An arginine projects from a strand of the target, an EVE domain-containing protein from Actinomycetes, close to its C-terminal helix. That helix and the neighbouring strands and loop form the site for an antibody Fv. Every structure and binding outcome here is computed, and nothing has been measured.

Target sequence: MSSPRTVAVEDLGAWLLKGNADHVDLRGRFSVEPHVERWCVQPSYRLGLMRAGQPVLFWGSGSRRRDIAYGIWGAGRLTGPARRDGDGWEVPLDLTIAPPDAWIPRSVIRSHGVLADLEVLRQPQGSNPSFVTAREYAVITSLLA

Starting design: VH: QVQLQESGPGLVKPSETLSLTCTVSGFSISDLAIHWVRQAPGKGLEWLGVILDKEFKRYNTPFTSRLTISVDTSKNQFSLKLSSVTAADTAVYYCARFYDFYFDHWGQGTLVTVSS VL: EIVLTQSPDFQSVTPKEKVTITCRASQSSILPFHWYQQKPDQSPKLLIKHTSELASGIPSRFSGSGSGTDFTLTINSLEAEDAATYYCQQLNFKTYTFGQGTKLEIK

A model of the two together, with the target as the first chain:
Amino acid sequence: MSSPRTVAVEDLGAWLLKGNADHVDLRGRFSVEPHVERWCVQPSYRLGLMRAGQPVLFWGSGSRRRDIAYGIWGAGRLTGPARRDGDGWEVPLDLTIAPPDAWIPRSVIRSHGVLADLEVLRQPQGSNPSFVTAREYAVITSLLA
Amino acid sequence: QVQLQESGPGLVKPSETLSLTCTVSGFSISDLAIHWVRQAPGKGLEWLGVILDKEFKRYNTPFTSRLTISVDTSKNQFSLKLSSVTAADTAVYYCARFYDFYFDHWGQGTLVTVSS
Amino acid sequence: EIVLTQSPDFQSVTPKEKVTITCRASQSSILPFHWYQQKPDQSPKLLIKHTSELASGIPSRFSGSGSGTDFTLTINSLEAEDAATYYCQQLNFKTYTFGQGTKLEIK
């Protein structure tokens, strides 16, 4: 298991929240409701850094189907700090999943010089939230738009 | 301090190619996306295209056959070529830095007049 | 593709007036919405980002609101220096769209 990078708030571009389509029917869920108002996170020092207005990206994964593109599926913003949800933690969001033809595939991300060192690529099994730096976020927003 | 500066000829003849350069200082072009936007006299803003690197370019649909955008990272320069120009291409041309889905810095613009 | 229609196209205004500019999108988009100010003979300048968040250095007399397809820029007590053209912008996944502009002039 690789060590995660330490978040420096002055260099934070966006939080990155991961979803695994092998464990939940994310394609089906998002085809009906692409708006995401909450997502699960794991407790860590990062939760104390999460505030309303910070950008958020959604990373989708799923290994069981060849037609599922790993990558960045959507974007949005936090609407509040991390909060308890039963035995776990969640963050409130205003995040939307793009149509699949607008997703940024992992292969594109891996081939880009700025994006090749993303935390999510180095630590694919890491817990939520991951993050991207300000420089990485600038490139990602250009690819999404 | 971030600066963007457009340069190039102010007058271009019809059917010829318009060529412009955007020189960036205060950061490297390879670090952030730079876009071209133009504004015909008395008209609104029109997005032309973006280049991030040699592998990522996107052009506004009406311009896909005439527009070429390129980058020279060693000179911090972002270039635009628009071929087969007509009077409709007369405009102020801006380069602009893109971050978080908005343009946070704009060059001063350069007027290009297409006239015989 | 999204068409942004601003209203009004032009307004002659008096200092200290409250001014409201609207922007309507032909369809909703999941990407953010912004306002730019362009003073005469100057480049555009970011005014409001993400619907309602003032850009750095922008006076508090400016505010933005809206959702879905309807967005509003408000100037609560107009000053002479606010004479400018205002553009809304909303992104689509394939193109960048600006409204046609709203020009404010001081009487």
């Amino acid at each position: 298991m690789s060590s995660p990078r330490t978040v420096a708030v002055e260099d934070l571009g966006a939080w990155l929240l991961k979803g695994n389509a092998d464990h939940v029917d994310l394609r089906g869920r998002f085809s009906v409701e692409p708006h995401v108002e909450r997502w699960c996170v794991q407790p860590s020092y990062r939760l104390g850094l999460m505030r309303a207005g910070q950008p958020v990206l959604f990373w989708g994964s799923g290994s069981r189907r060849r037609d599922i593109a790993y990558g960045i599926w959507g974007a949005g913003r936090l609407t509040g700090p991390a909060r308890r949800d039963g035995d776990g933690w969640e963050v409130p969001l205003d995040l939307t999943i793009a149509p699949p033809d607008a997703w940024i595939p992992r292969s594109v991300i891996r081939s880009h010089g700025v994006l090749a060192d993303l935390e999510v690529l180095r630590q694919p099994q890491g817990s939520n939230p991951s993050f991207v730096t300000a420089r990485e976020y600038a490139v990602i927003t250009s690819l999404l738009a | 301090q971030v600066q963007l500066q457009e340069s190039g000829p102010g007058l271009v003849k019809p059917s010829e190619t318009l060529s412009l350069t955007c020189t960036v200082s205060g950061f490297s072009i390879s670090d952030l996306a730079i876009h071209w936007v133009r504004q015909a006299p008395g008209k609104g803003l029109e997005w032309l295209g973006v280049i991030l690197d040699k592998e990522f370019k996107r052009y506004n649909t009406p311009f896909t056959s005439r527009l070429t955008i390129s980058v020279d990272t060693s000179k911090n320069q972002f270039s635009l070529k628009l071929s087969s120009v007509t009077a409709a291409d007369t405009a102020v041309y801006y380069c602009a830095r893109f971050y978080d889905f908005y343009f946070d810095h704009w060059g001063q613009g350069t007027l290009v007049t297409v006239s015989s | 593709e999204i068409v942004l229609t601003q209203s009004p196209d032009f307004q002659s205004v008096t200092p200290k007036e409250k001014v409201t500019i609207t922007c309507r999108a032909s369809q909703s988009s999941i990407l953010p919405f912004h306002w730019y100010q362009q003073k005469p003979d100057q480049s555009p300048k970011l005014l409001i980002k993400h619907t309602s968040e003032l850009a750095s250095g922008i006076p508090s007399r400016f505010s933005g609101s809206g959702s879905g397809t309807d967005f509003t820029l408000t100037i609560n007590s107009l000053e002479a220096e606010d004479a400018a053209t205002y553009y809304c912008q909303q992104l689509n996944f394939k193109t960048y769209t600006f409204g046609q502009g709203t020009k404010l002039e001081i009487k």

The prefixes H: and L: mark the antibody's heavy and light chains, and unprefixed residues belong to the target. Numbering is sequential along each chain. Each mutant is made from and compared with the working design, the best so far.

Problem. In CDR-H3, H:D100 forms a salt bridge with R77 and lies against Y137, hydrogen-bonding to it. Say whether H:D100F raises predicted binding.

Solution. It doesn't; it lowers it sharply. The mutant cannot be placed reliably on the target. Phenylalanine offers neither a charge nor a side-chain hydrogen bond, which probably explains the loss.

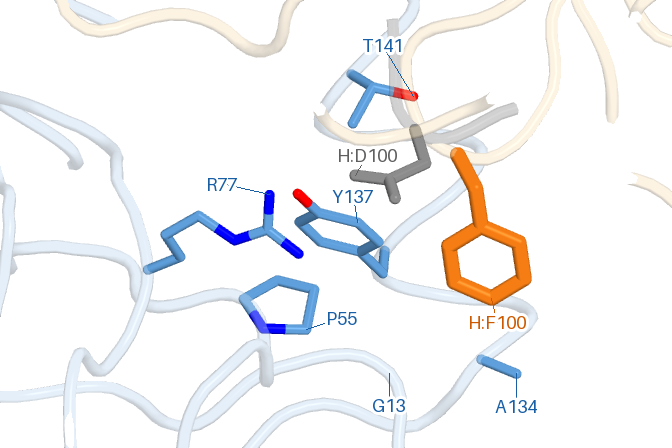
H:D100F near R77 and Y137, with the old side chain gray, the new one orange and target residues blue. In every panel, a dashed line is a polar contact in that particular model; only those that persist from model to model count as bonds in the text.

Problem. H:R58 in CDR-H2 hydrogen-bonds to the A145 backbone, and H:Y99 in CDR-H3 rests on Y137 and A138. Claim: H:R58N + H:Y99D and the working design are predicted to bind about equally. True or false?

Solution. False; the mutant is predicted to bind far worse, and its pose is uncertain. Asparagine may fall short of A145, and aspartate may cover the helix poorly, but their effects cannot be separated.

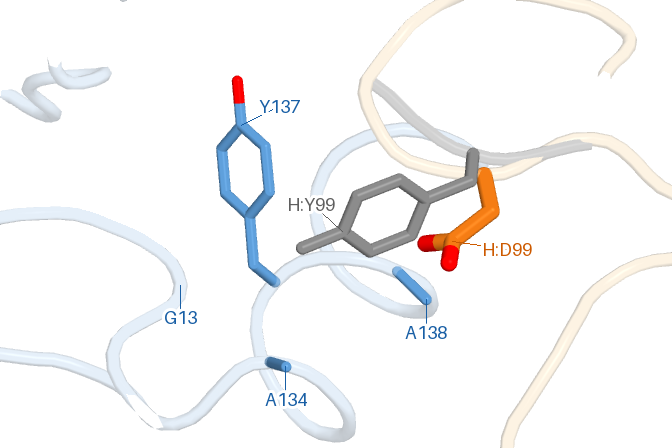
H:Y99D near Y137 and A138, with the mutant overlaid on the earlier pose.

Problem. H:L32 in CDR-H1 touches A138, while H:Y99 covers Y137 and A138. True or false: H:L32W + H:Y99L would outperform the working design in modelled binding.

Solution. False, it would underperform badly. No dependable pose emerges. Tryptophan might crowd the helix, or leucine might be a poor substitute for the broad tyrosine ring.

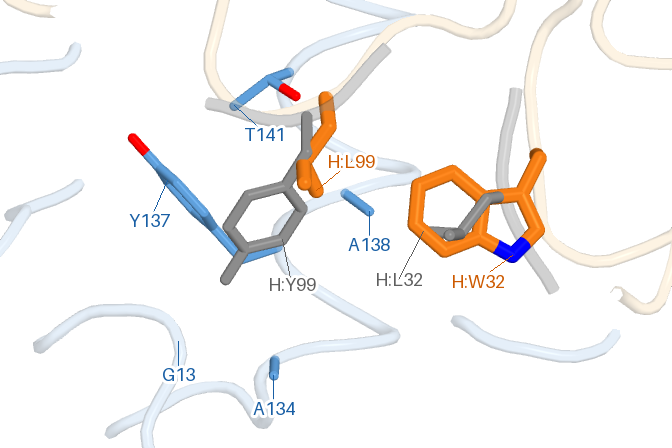
H:L32W + H:Y99L beside Y137, A138 and T141.

Problem. L:I30 in CDR-L1 sits against T96 and A98, where a target strand runs into a loop. Say whether L:I30R raises predicted binding.

Solution. It does, and L:I30R is carried forward. The arginine lies along H35 and D94 and forms a salt bridge with E37. L:L31 gains T96, while H:F101 leaves A145. Reaching an acidic patch with a long, positive side chain plausibly supplies the gain.

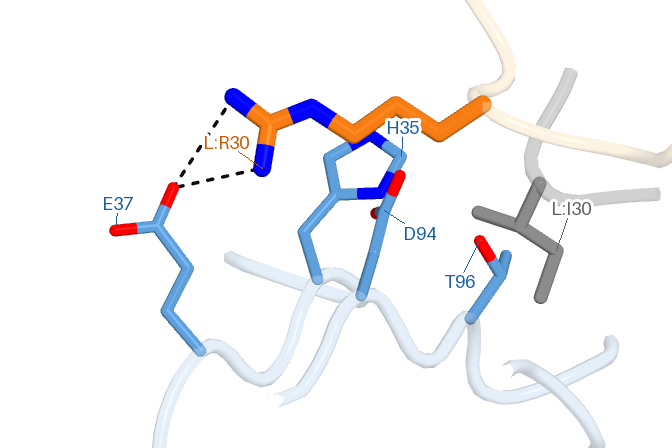
L:I30R with H35, E37 and D94, the old binder overlaid on the new pose.

Problem. H:L52 in CDR-H2 touches L143, and L:H50 in CDR-L2 leans on R77 and hydrogen-bonds to it. Claim: H:L52W + L:H50D leaves computed binding about the same. True or false?

Solution. False; computed binding is far worse. Yet the tryptophan hydrogen-bonds to H112 and contacts V139 and L143, the aspartate pairs with R77, and H:S30 hydrogen-bonds to R135. These attractive-looking contacts do not explain the result.

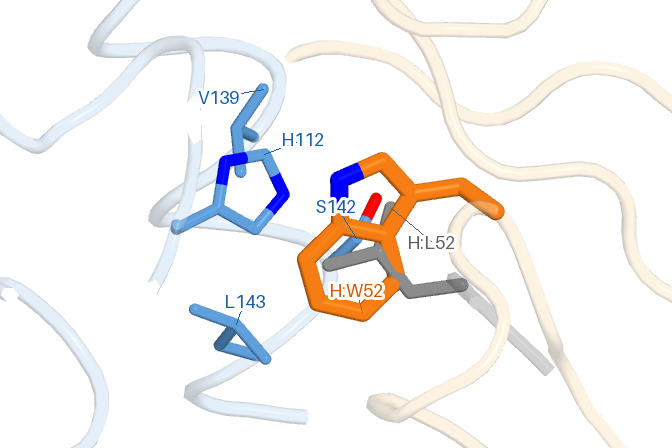
H:L52W among H112, V139 and L143.

Problem. L:L31 in CDR-L1 rests on the strand residue T96. True or false: L:L31F would outperform the working design in predicted binding.

Solution. False, it would underperform. The phenylalanine only grazes A75, suggesting that its rigid ring does not settle against T96 in this version of the loop.

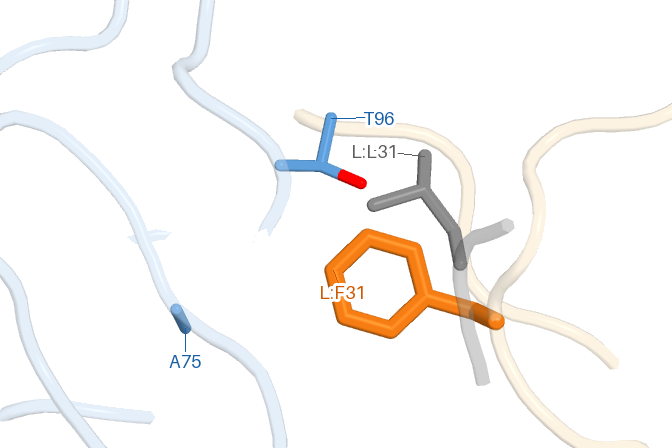
L:L31F near A75 and T96.

Problem. H:D100 engages R77 and Y137, and L:L91 in CDR-L3 touches the terminal A145. Say whether H:D100W + L:L91W raises modelled binding.

Solution. It doesn't; it lowers it greatly, leaving no trustworthy pose. Losing the aspartate's polar contacts is a likely cause, although either bulky ring could also crowd the interface.

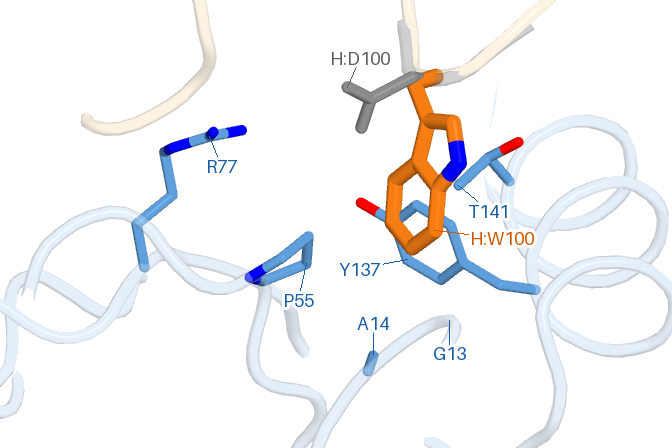
H:D100W near P55, R77 and Y137, with the mutant overlaid on the earlier pose.

Problem. H:F98 in CDR-H3 covers T141, S142 and A145 at the helix's end. Claim: H:F98S and the working design are expected to bind about equally. True or false?

Solution. False; the mutant is expected to bind worse. Serine just brushes S142 and is probably too short to cover this surface. Elsewhere, L:K94 trades its contacts with A102 and the D101 backbone for a salt bridge to D101.

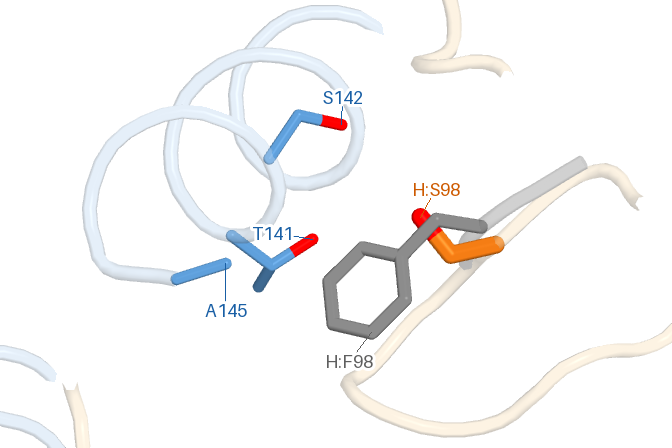
H:F98S beside T141, S142 and A145.

Problem. L:R30 contacts H35 and D94 and pairs with E37. True or false: L:R30Y would outperform the working design in computed binding.

Solution. True, it would, and L:R30Y is kept. The tyrosine spreads over T96, A98, P99 and A102 and hydrogen-bonds to the L144 backbone. L:L31 moves from T96 to A145, L:F93 leaves A98, and L:K94 loses its D101 backbone bond. The ring's broad coverage may outweigh these losses and the missing salt bridge.

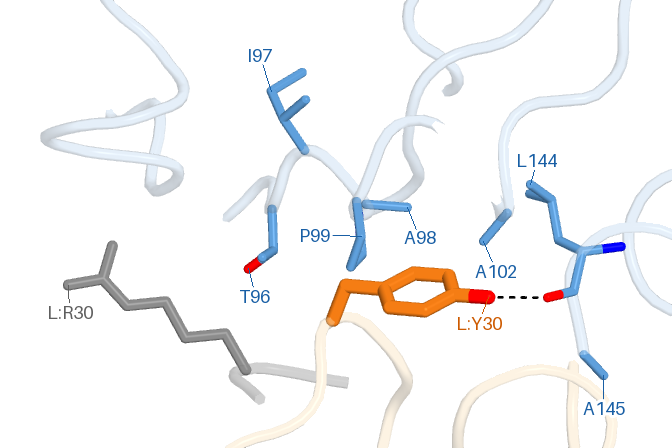
L:R30Y with T96, A98, P99 and L144, the old binder overlaid on the new pose.

Problem. H:L52 lies against S142 and L143, while H:D100 bonds to R77 and Y137. Say whether H:L52A + H:D100Y raises predicted binding.

Solution. It doesn't; predicted binding falls steeply, and the pose is unresolved. Alanine offers less nonpolar surface and tyrosine cannot keep the salt bridge, so either could contribute.

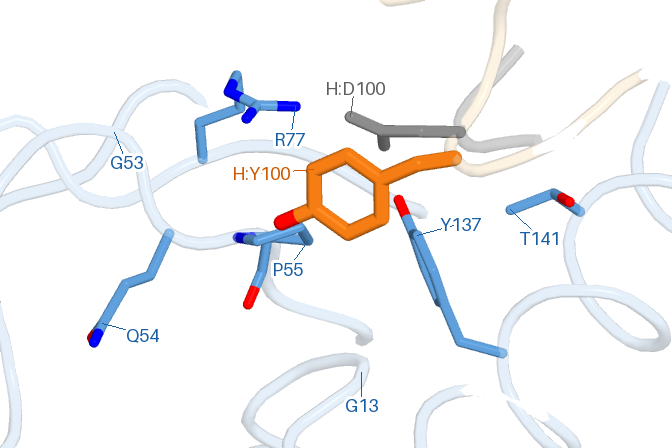
H:D100Y near R77 and Y137, with the mutant overlaid on the earlier pose.

Problem. H:L32 touches A138, and L:K94 in CDR-L3 now only skims A145. Claim: H:L32F + L:K94R and the working design bind about equally in the model. True or false?

Solution. False; modelled binding improves, and both substitutions are kept. Phenylalanine retains A138, while arginine hydrogen-bonds to the D101 backbone and touches A102. H:A33 meets S142 with a backbone hydrogen bond, and L:Y30 moves from T96, A98 and P99 to H35. The added bonds may help, but neither substitution can be credited alone.

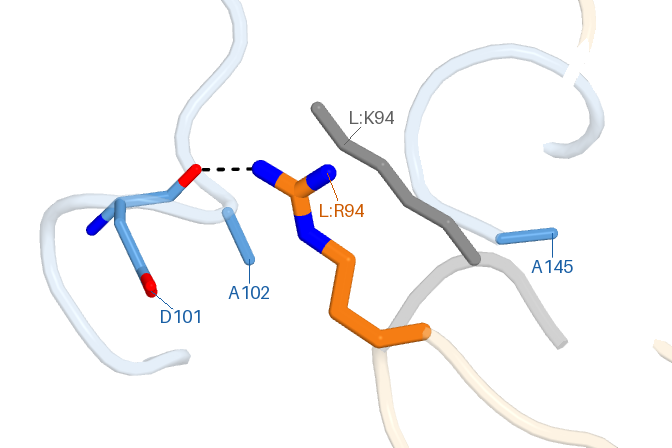
L:K94R with D101, A102 and A145.

Problem. H:Y99 rests on Y137 and A138, and L:F93 in CDR-L3 on T96 and A98. True or false: H:Y99L + L:F93L would outperform the working design in predicted binding.

Solution. False, it would fall far behind. H:L99 scarcely reaches A138, and L:L93 touches A102 instead. Among other rearrangements, H:A33 loses S142. The leucines probably cannot reproduce the flat packing of one or both rings.

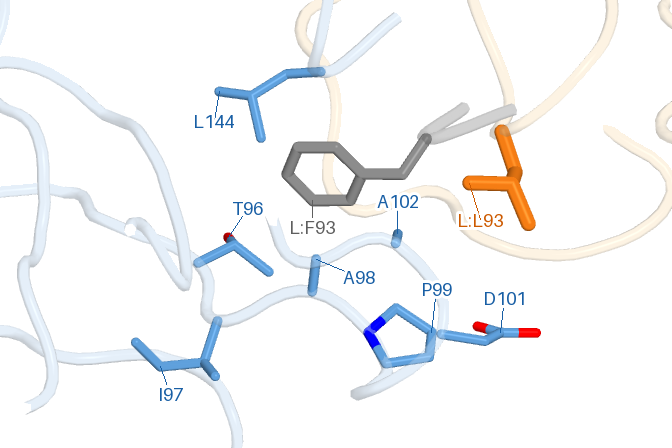
L:F93L near T96, A98 and A102.

Problem. H:F56 in CDR-H2 touches L143. H:D100 engages R77 and Y137, and its backbone now hydrogen-bonds to T141. Say whether H:F56L + H:D100M raises computed binding.

Solution. It doesn't; it lowers it sharply. The leucine finds no lasting contact, and H:F32 loses A138. Methionine still touches Y137 and keeps the backbone bond, so the missing salt bridge and side-chain hydrogen bond are suspects, alongside the lost packing.

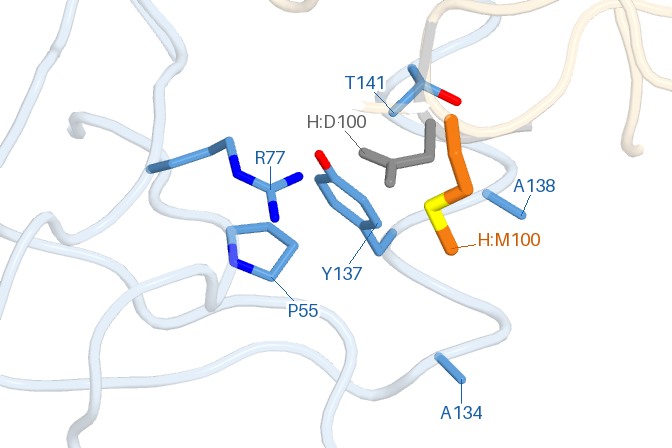
H:D100M among R77, Y137 and T141.

Problem. In CDR-L1, L:Y30 touches H35 and L:L31 touches T96. Claim: L:Y30H + L:L31Y and the working design are predicted to bind about equally. True or false?

Solution. True, about equally, so the working design stays. Histidine keeps H35 and adds a hydrogen bond to it, tyrosine keeps T96, and the H:D31 and V139 backbones form a hydrogen bond. Preserving the same packing partners may explain the tie.

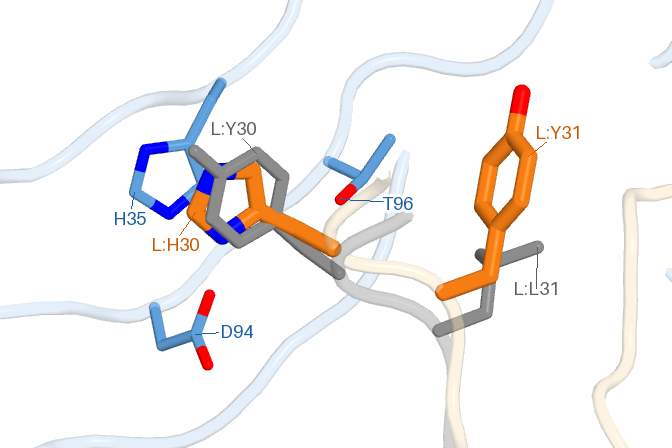
L:Y30H + L:L31Y beside H35, D94 and T96.

Problem. The H:D100 side chain pairs with R77 and hydrogen-bonds to Y137, while its backbone bonds to T141. True or false: H:D100E would outperform the working design in modelled binding.

Solution. False, it would underperform by a wide margin. Glutamate touches Y137 but makes none of those bonds, and H:F32 loses A138. The charge is unchanged, so the extra methylene probably puts the carboxylate out of position.

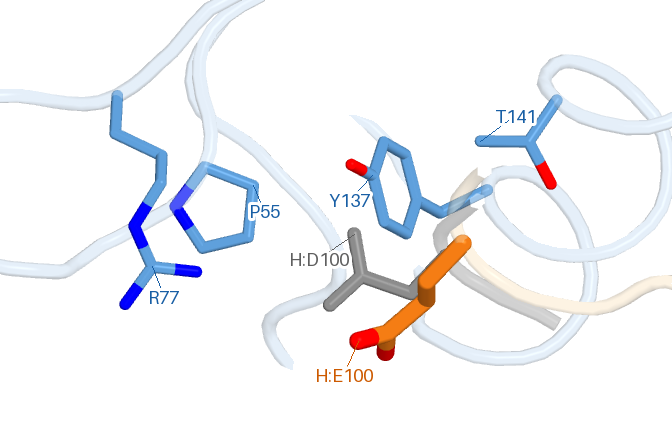
H:D100E among P55, R77, Y137 and T141.

Problem. L:Y30 lies against H35 in the working design. Say whether L:Y30R raises predicted binding.

Solution. It doesn't; predicted binding is flat, and tyrosine stays. Arginine keeps H35 and forms salt bridges with E37 and D94, while L:E53 pairs with R77. Tyrosine's earlier advantage apparently depends on context, perhaps because its ring has since left the surface around A98.

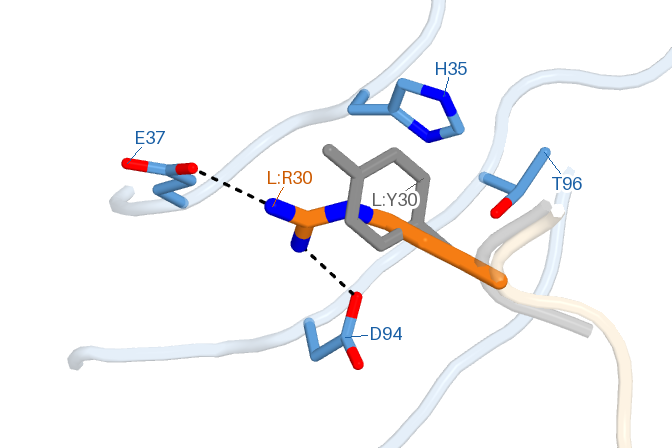
L:Y30R with H35, E37 and D94.

Problem. H:F98 covers T141, S142 and A145, and L:Y30 touches H35. Claim: H:F98R + L:Y30F and the working design are expected to bind about equally. True or false?

Solution. False; the mutant is expected to bind better, and both substitutions are kept. Arginine lies along T141 and hydrogen-bonds to it and S142, while phenylalanine covers T96, A98 and L144. The pose shifts: H:L52 gains A138 and V139, H:R58 bonds to the S142 backbone, H:D31 loses its R135 salt bridge, and H:F32 leaves A138. Both new side chains seem chemically suited to their surroundings, but neither is tested alone.

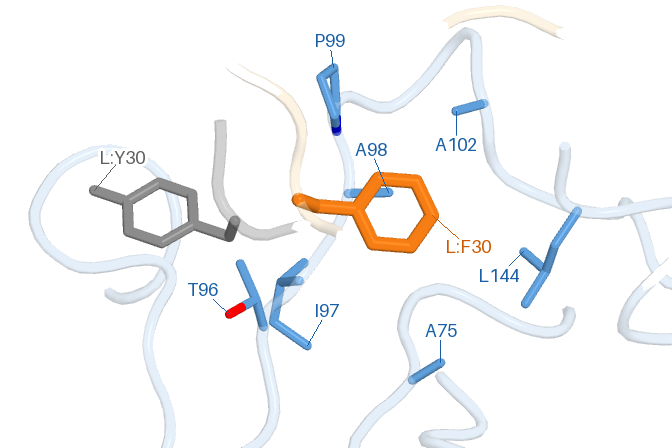
L:Y30F with T96, A98 and L144, the old binder overlaid on the new pose.

This last mutant is the best overall. It differs from the start by H:L32F + H:F98R + L:I30F + L:K94R and is predicted to bind far better, with a confidently modelled interface.

Final design: VH: QVQLQESGPGLVKPSETLSLTCTVSGFSISDFAIHWVRQAPGKGLEWLGVILDKEFKRYNTPFTSRLTISVDTSKNQFSLKLSSVTAADTAVYYCARRYDFYFDHWGQGTLVTVSS VL: EIVLTQSPDFQSVTPKEKVTITCRASQSSFLPFHWYQQKPDQSPKLLIKHTSELASGIPSRFSGSGSGTDFTLTINSLEAEDAATYYCQQLNFRTYTFGQGTKLEIK

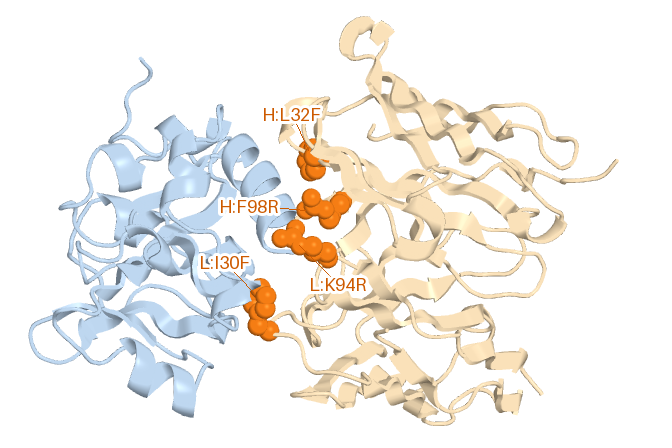
The whole final complex, with the target pale blue, the binder pale orange and side chains that differ from the start as orange spheres.

The predictions most clearly favor aspartate at heavy position 100, beside R77 and Y137. Every mutant replacing it fares far worse, even with glutamate. In the final pose it retains only the Y137 hydrogen bond, so fit may matter as much as charge.

Along the helix, they favor a large side chain at heavy position 98, such as the arginine bonding to T141 and S142. Nonpolar contacts surround it: H:L52 on A138 and V139, H:F56 on S142 and L143, and H:F101 on A75 and T141. H:R58 and L:R94 bond to the target backbone, L:L91 touches A145, and L:H50 rests on R77. Light position 30 is more permissive, accepting either a ring over T96 and A98 or an arginine reaching toward E37.

The predictions disfavor serine at heavy position 98 and phenylalanine at light position 31. They also caution against replacing H:L52, H:F56, H:Y99, L:H50 or L:F93, although that evidence comes only from paired substitutions. Overall, they favor keeping the short aspartate and the nonpolar cover, since extra hydrogen bonds and salt bridges alone do not reliably raise predicted binding.